Student: The target is the H/ACA ribonucleoprotein complex subunit 2-like protein from Papilio.

Target sequence: MGKVKQEPVEGNEQADTSVKGEPQNYDDKIEHCSVIAKPMAPKKLSKKIYKLIKKSSSHKNYIRNGLKIVQKQLRLGEKGIVVFAGDISPIEIMCHLPAVCEEKDVPYCYTPSRKDIGSAMGTMRGCIMVLIKEHEEYKDLYDEVKSEIKYLGHPL

Starting minibinder: SEYEKYFELEAMKKYEDDGKIYFVVLFKSRTDDREKMRRFARRVVEEIRREYPDAKILIKFYGDDPEINAYLRAN

Here is the predicted structure of the unmutated complex.
């Protein structure tokens, strides 16, 4: 049903003509994020993450989406990369999940927009979180994202 | 306390999931001094664990400069 979804940022909009109040740039999307949505992926990493989500979505069962499903996967000890949307409201429904990820040694970060996550998955709905599993067809991008996430904050 | 000029509490959330208690605590930091962050975060963990001895705790620091960003986990 959502397979006709256009990419949210790059393909259909022109920076010099887009003055209609649409959230076109990273900084505008960040303004809608909770302060507790840390670590937040920078613009360049966010784009890589959306590309990874798109690639993993073509492989059945290699991306899991939604609060209950991701919580269950973490509880069962499933590995992967977890991506949270920074604009979840209310964020209290999930803001403990970074601590669960730390407990399970699962790399994670936030990206600014649940709509961009949803668009990367090919759906018209926003997606508040995903668990991305490793696959040979996108392993290089997966490893690159995983490595870059490690550098988003200094471990004490 | 000596830490109050460096670290401002922005959020503290307690949550129960899968029979475990989780705390996620966010501080705004005016310093990138990792040793100060670590000492302060450990004191926060100790304060929380006096009431919740088995809590899983994630302390996060952020600031105006991304180089400040840091975290401490206590399992």
């Amino acid at each position: 049903m959502g397979k006709v979804k256009q990419e949210p940022v790059e393909g259909n909009e022109q920076a010099d003509t887009s003055v209609k109040g649409e959230p076109q740039n990273y900084d505008d999307k960040i303004e809608h994020c909770s302060v507790i949505a840390k670590p937040m992926a920078p613009k360049k990493l966010s784009k890589k993450i959306y590309k990874l989500i798109k690639k993993s979505s073509s492989h059945k069962n290699y991306i899991r989406n939604g609060l209950k499903i991701v919580q269950k996967q973490l509880r069962l000890g499933e590995k992967g990369i977890v991506v949270f949307a920074g604009d979840i409201s209310p964020i209290e429904i999930m803001c403990h999940l970074p601590a669960v990820c730390e407990e399970k040694d699962v790399p994670y970060c936030y990206t600014p927009s649940r709509k961009d996550i949803g668009s990367a998955m090919g759906t018209m709905r926003g997606c508040i979180m995903v668990l991305i599993k490793e696959h040979e067809e996108y392993k290089d991008l997966y490893d690159e994202v995983k490595s870059e996430i490690k550098y988003l904050g200094h471990p004490l | 306390s000596e830490y109050e000029k460096y670290f401002e509490l922005e959020a503290m959330k307690k949550y129960e999931d899968d029979g475990k208690i989780y705390f996620v605590v966010l501080f705004k930091s005016r310093t990138d001094d990792r040793e100060k962050m670590r000492r302060f975060a450990r004191r926060v963990v100790e304060e929380i664990r006096r009431e919740y001895p088995d809590a899983k705790i994630l302390i996060k620091f952020y600031g105006d400069d991304p180089e400040i960003n840091a975290y401490l986990r206590a399992n």

Tutor: The structures and binding effects here, however plausible, are predicted rather than measured.

Student: Is this binder improved by Y22M?

Tutor: It appears not; predicted binding worsens sharply. Y22, on the binder's second strand, rests against target A99 and V100 and hydrogen-bonds to E103. With methionine, the binder cannot be placed reliably, suggesting that tyrosine anchors it.

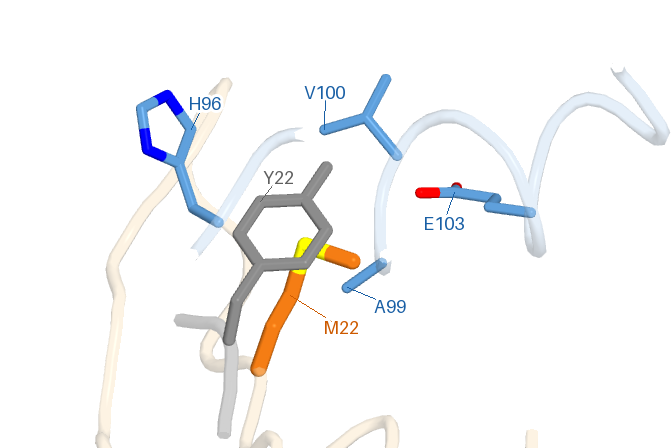
Y22M near target H96, A99, V100 and E103, with the old side chain gray, the new one orange and target residues blue. In every panel, a dashed line is a polar contact in that particular model; the text follows the consensus of the predictions, so the two can differ.

Student: Briefly: D18H, F61H and L72N together, and binding?

Tutor: They impair it severely, by prediction. Binder H18 still meets target R75, but H61 only grazes target L156, and N72 leaves L156 to hydrogen-bond with the target's K38 backbone. The binder also shifts. Poorer hydrophobic cover for L156 may matter, though no single change can be blamed.

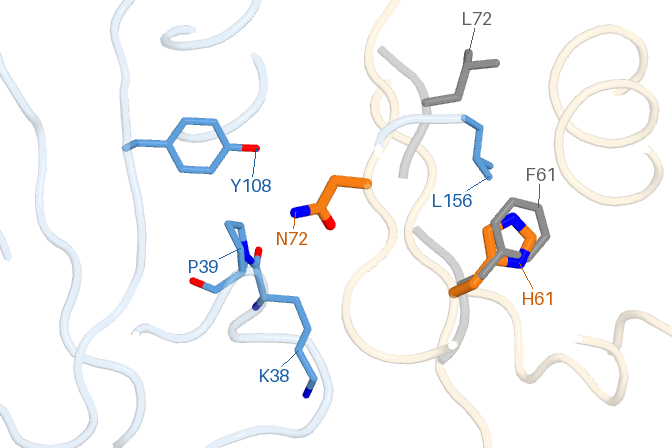
L72N and F61H near target K38, P39, Y108 and L156, with the old binder overlaid on the new pose.

Student: Does K60R make this a better binder?

Tutor: Yes, it is predicted to. On the third strand, lysine hydrogen-bonds to the backbone of target I36 and K38. Arginine instead lies along K38 and P39 and hydrogen-bonds to target Y108, probably helped by its longer reach. This mutant becomes the running best.

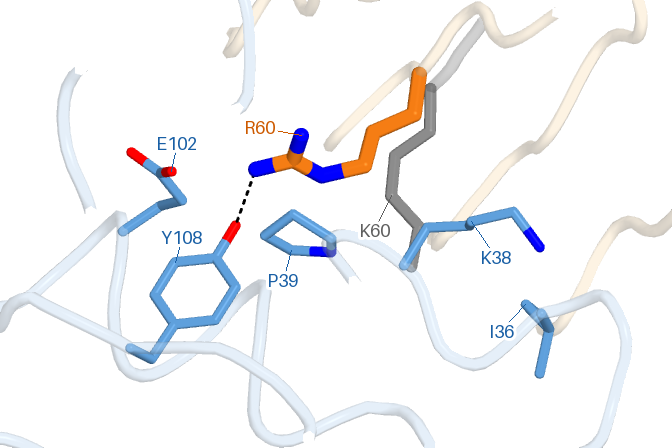
K60R near target I36, K38, P39 and Y108.

Student: Is R73L harmful or helpful?

Tutor: Neither, the prediction suggests. On the fourth strand, leucine keeps contact with target E102 but gives up arginine's hydrogen bond there and its salt bridges to E102 and D105. Those seem dispensable, but without a gain, R73 stays.

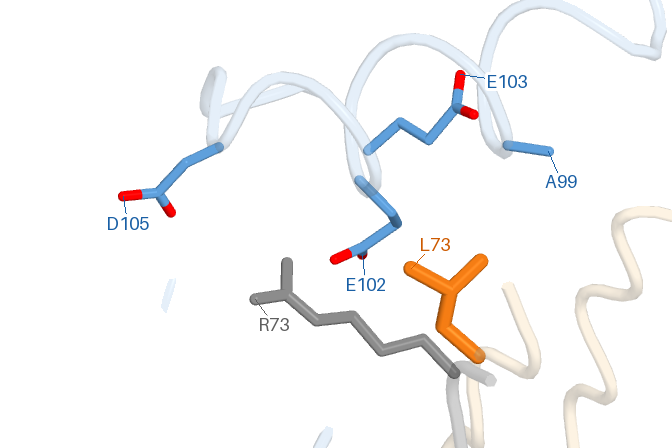
R73L near target A99, E102, E103 and D105.

Student: Would R60A with F61W be worth keeping?

Tutor: No, computed binding declines steeply. Tryptophan still meets target L156, whereas alanine loses arginine's contacts with target K38, P39 and Y108. That loss is the likelier cause, though it isn't isolated.

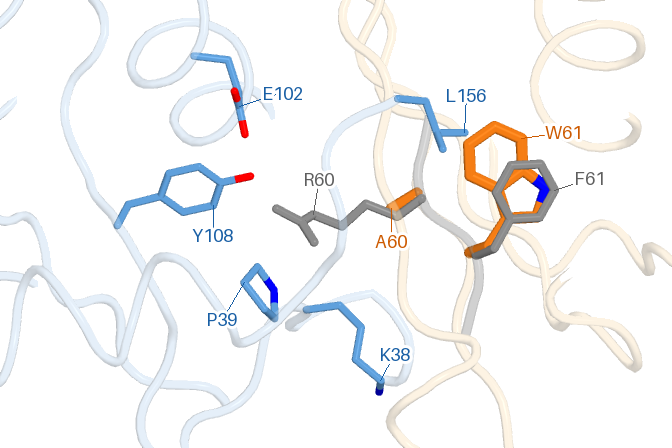
R60A and F61W near target K38, P39, Y108 and L156.

Student: Is the binder improved by L58Y?

Tutor: It appears not; modelled binding worsens. This third-strand leucine fits against target P98, A99 and E102. Tyrosine loses P98, and binder Y22 loses target V100, so the ring may be too bulky here.

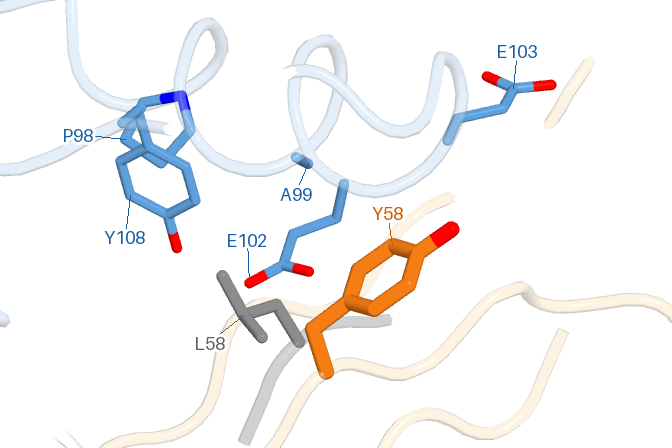
L58Y near target P98, A99 and E102.

Student: Briefly, what does Y22F do to binding?

Tutor: It is predicted to impair it greatly. Phenylalanine still sits against target A99, V100 and E103, but cannot hydrogen-bond to E103. Methionine also lacks the hydroxyl, so both mutants point to that group's importance.

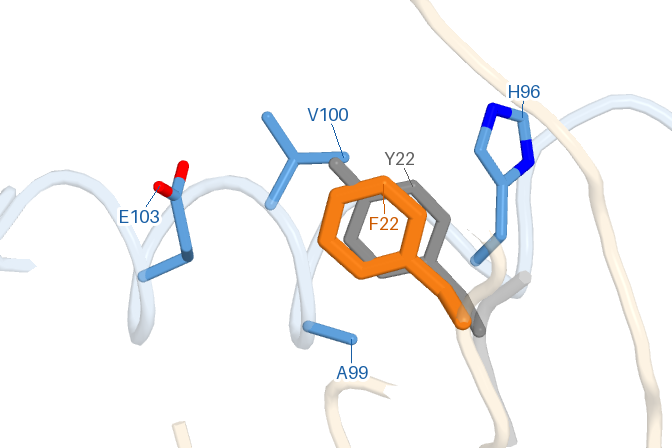
Y22F near target H96, A99, V100 and E103.

Student: Do R60E and N69L make a better binder?

Tutor: No, a far worse one, as modelled. Glutamate hydrogen-bonds to target Y108 but loses K38 and P39, so that bond alone seems insufficient. Binder loop position 69 also loses its backbone hydrogen bond to target H154, and either change could be responsible.

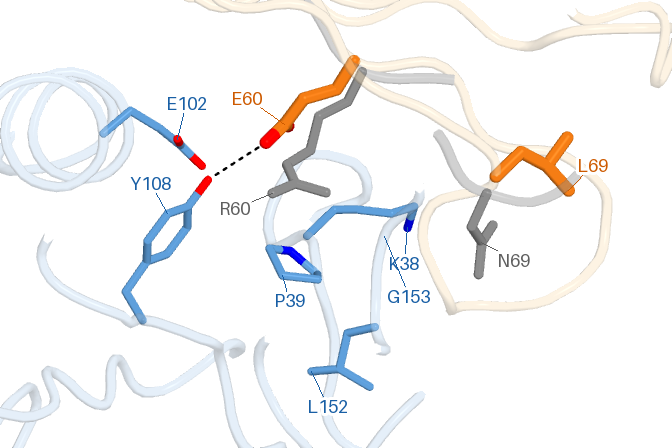
R60E and N69L near target K38, P39, Y108 and G153.

Student: Are D17L, Y71F and R73L together harmful or helpful?

Tutor: Apparently neither, for predicted binding. Binder position 17 trades target R75 and H96 for Q71, while binder D18 takes over the salt bridge to R75, perhaps compensating. F71 keeps the backbone hydrogen bonds to target H154 and L156, which need no hydroxyl, and position 73 again loses its salt bridges. None is carried forward.

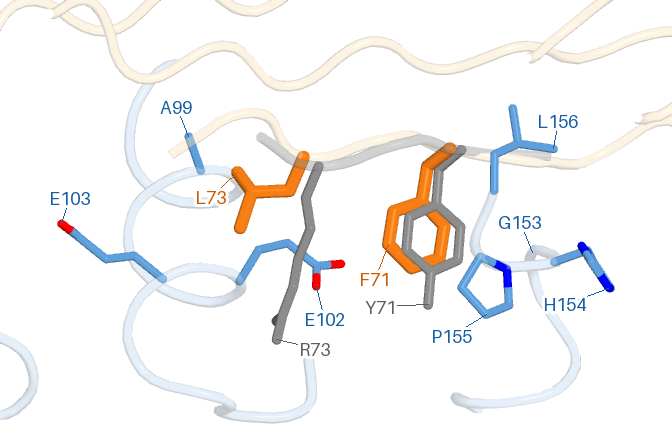
Y71F and R73L near target E102, H154, P155 and L156.

Student: If K13G, R60D and L72F were adopted, would they be worth keeping?

Tutor: No, expected binding falls a long way. Glycine loses lysine's contacts with target E92 and C95, aspartate meets target I36 instead of K38, P39 and Y108, and phenylalanine stays against target L156. Losing arginine is a plausible cause, given the earlier mutants.

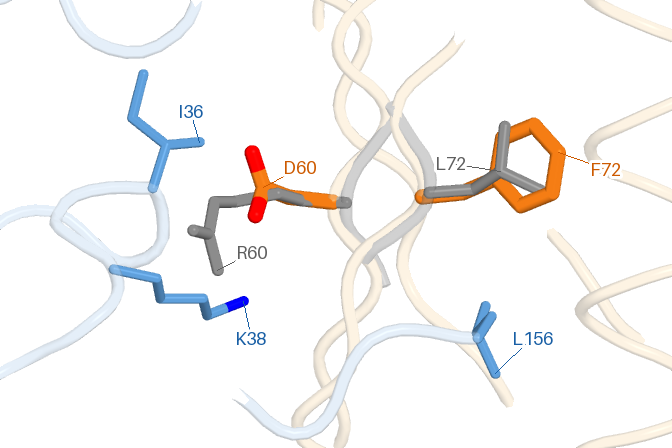
R60D and L72F near target I36, K38 and L156, with the old binder overlaid on the new pose.

Student: Is the binder improved by A11F with L72F?

Tutor: It appears so; predicted binding strengthens. On the first strand, alanine reaches only target I36, while phenylalanine also reaches E92 and C95. Binder position 72 keeps target L156. The larger rings probably bury more surface, though their contributions can't be separated. Both join K60R in the running best.

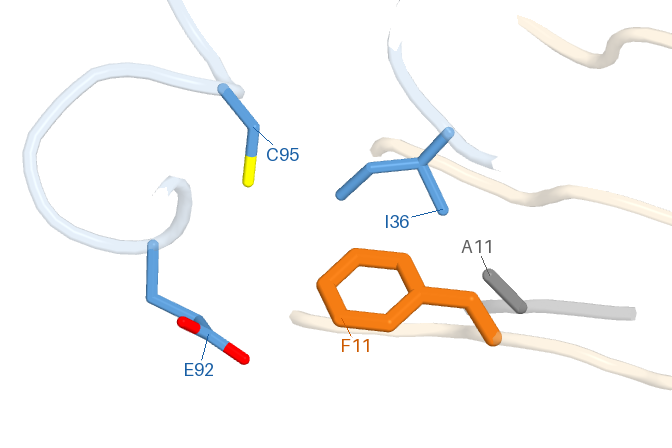
A11F near target I36, E92 and C95.

Student: Briefly: R60K and binding?

Tutor: It impairs it, by prediction. Lysine returns to the backbone of target I36 and K38, giving up P39 and Y108. This reversal supports the idea that arginine's shape matters beyond its positive charge.

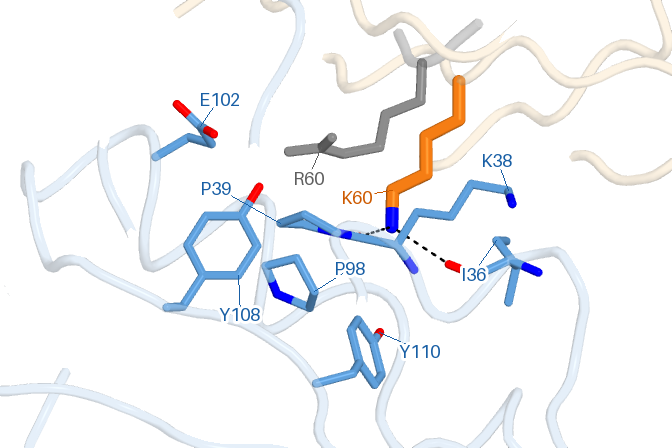
R60K near target I36, K38, P39 and Y108.

Student: Do E8R and L26Y make this a better binder?

Tutor: No, it is computed to be about the same. Binder position 8 has no lasting target contact either way. On the second strand, tyrosine keeps target I36 but loses V35 and K38, while binder E10 picks up V35, possibly offsetting that. The running best stands.

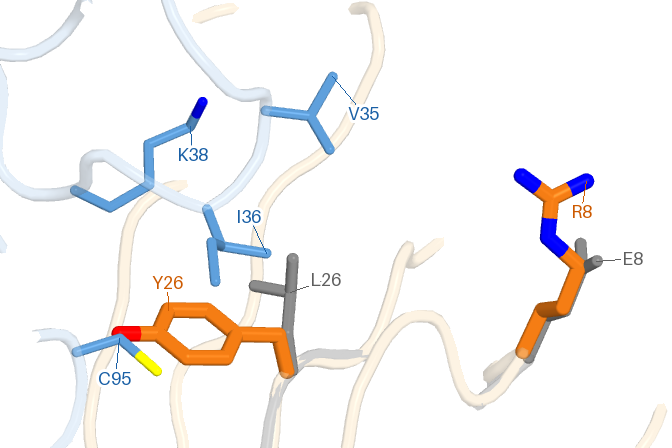
L26Y and E8R with target V35, I36, K38 and C95.

Student: Is Y15G with D64P harmful or helpful?

Tutor: Neither, going by the prediction. Removing the first-strand ring loses most contact with target C95 and H96, but binder D17 gains a hydrogen bond to H96, which may compensate. Binder loop position 64 makes no stable contact before or after. Neither change is kept.

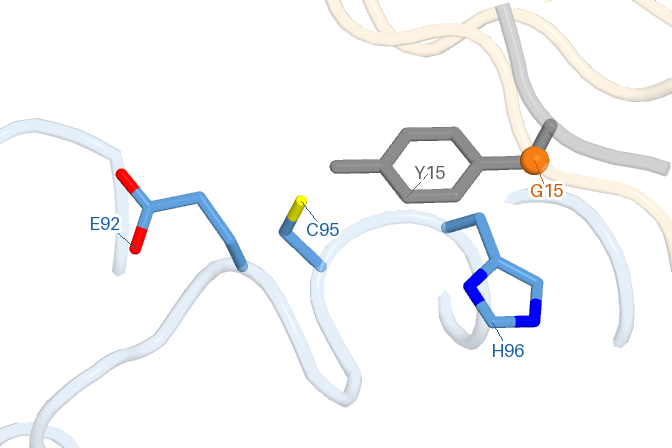
Y15G near target E92, C95 and H96.

Student: Would K13G, Y15G and I68T together be worth keeping?

Tutor: Yes, predicted binding improves, and all three enter the running best. The contacts don't explain why. Binder K13 only brushes target E92 by now, and Y15 lies against target C95 and H96, which the glycines merely skim. Binder loop position 68 never holds the target, although binder V24 gains target A99.

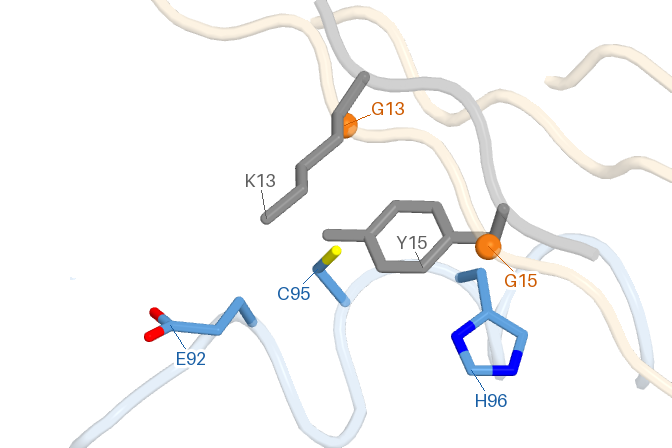
Y15G and K13G near target E92, C95 and H96.

Student: Is the binder improved by G13L, D18Q and A70N?

Tutor: It appears not; modelled binding worsens greatly. Leucine reaches target I36 and C95, but binder F11 loses C95. Glutamine keeps target R75, while asparagine, on the fourth strand, keeps target L156 but loses H154. Crowding beside F11 or a polar group in alanine's place could each contribute.

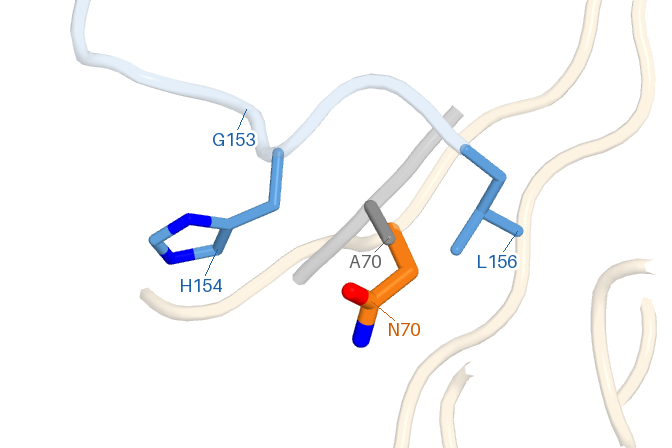
A70N near target G153, H154 and L156.

Student: Briefly, what does E16D do to binding?

Tutor: Essentially nothing, by prediction. Either acid only grazes target H96 from the first strand. Binder D17 gains a hydrogen bond to target Q71 without evident benefit, so E16 stays.

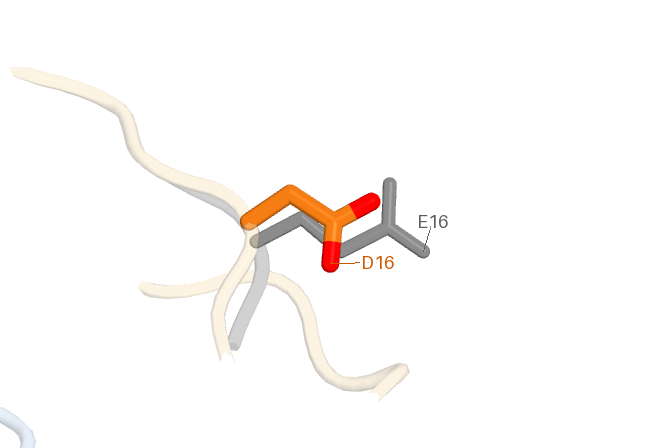
E16D, with no target residue close enough to be drawn.

Student: Do F11I and R34K make a better binder?

Tutor: No, expected binding is much the same, so neither is kept. Binder F11 now contacts target I36, I91 and C95, whereas isoleucine keeps only I36. On the second helix, lysine lies against target H154 and L156 as arginine does. Preserving each side chain's character may be enough.

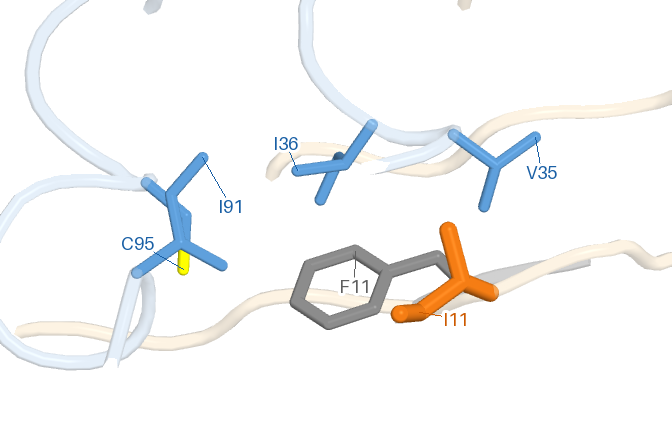
F11I near target V35, I36, I91 and C95.

Student: Which design is best overall?

Tutor: The one carrying A11F, K13G, Y15G, K60R, I68T and L72F. It is predicted to bind far better than the start, with a confidently modelled interface.

Final sequence: SEYEKYFELEFMGKGEDDGKIYFVVLFKSRTDDREKMRRFARRVVEEIRREYPDAKILIRFYGDDPETNAYFRAN

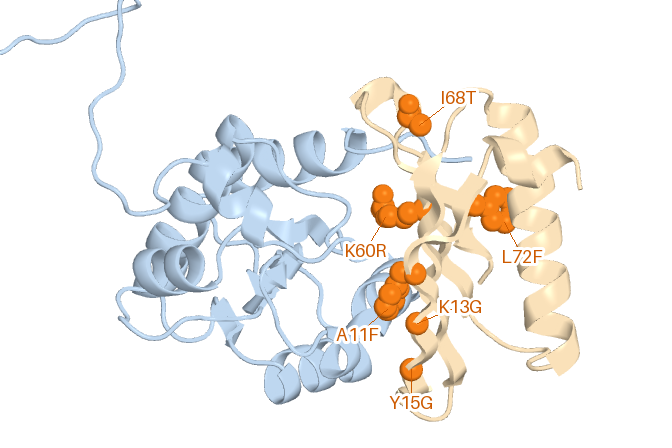
The final complex, with the target pale blue, the binder pale orange and side chains that differ from the start as orange spheres.

Student: What does this target want from a binder?

Tutor: The predictions most clearly favor three binder residues. Tyrosine at 22 covers target A99 and V100 and offers a hydroxyl to E103. Arginine at 60 spans target K38, P39 and Y108. Leucine at 58 fits against target P98 and A99.

Less directly, combined changes favor hydrophobic binder residues F61, A70 and F72 around target L156, beside the backbone hydrogen bonds that binder positions 69 and 71 make with the target's tail. They also favor a sizeable hydrophobic side chain at binder position 11, against target I36. Binder positions 13 and 15 can be glycine, and the salt bridges from 73 appear optional.

In the binder, the predictions argue against removing the hydroxyl at 22, replacing arginine at 60 or putting tyrosine at 58. Polar replacements at 61, 70 and 72 also look risky, though each appears only alongside other changes.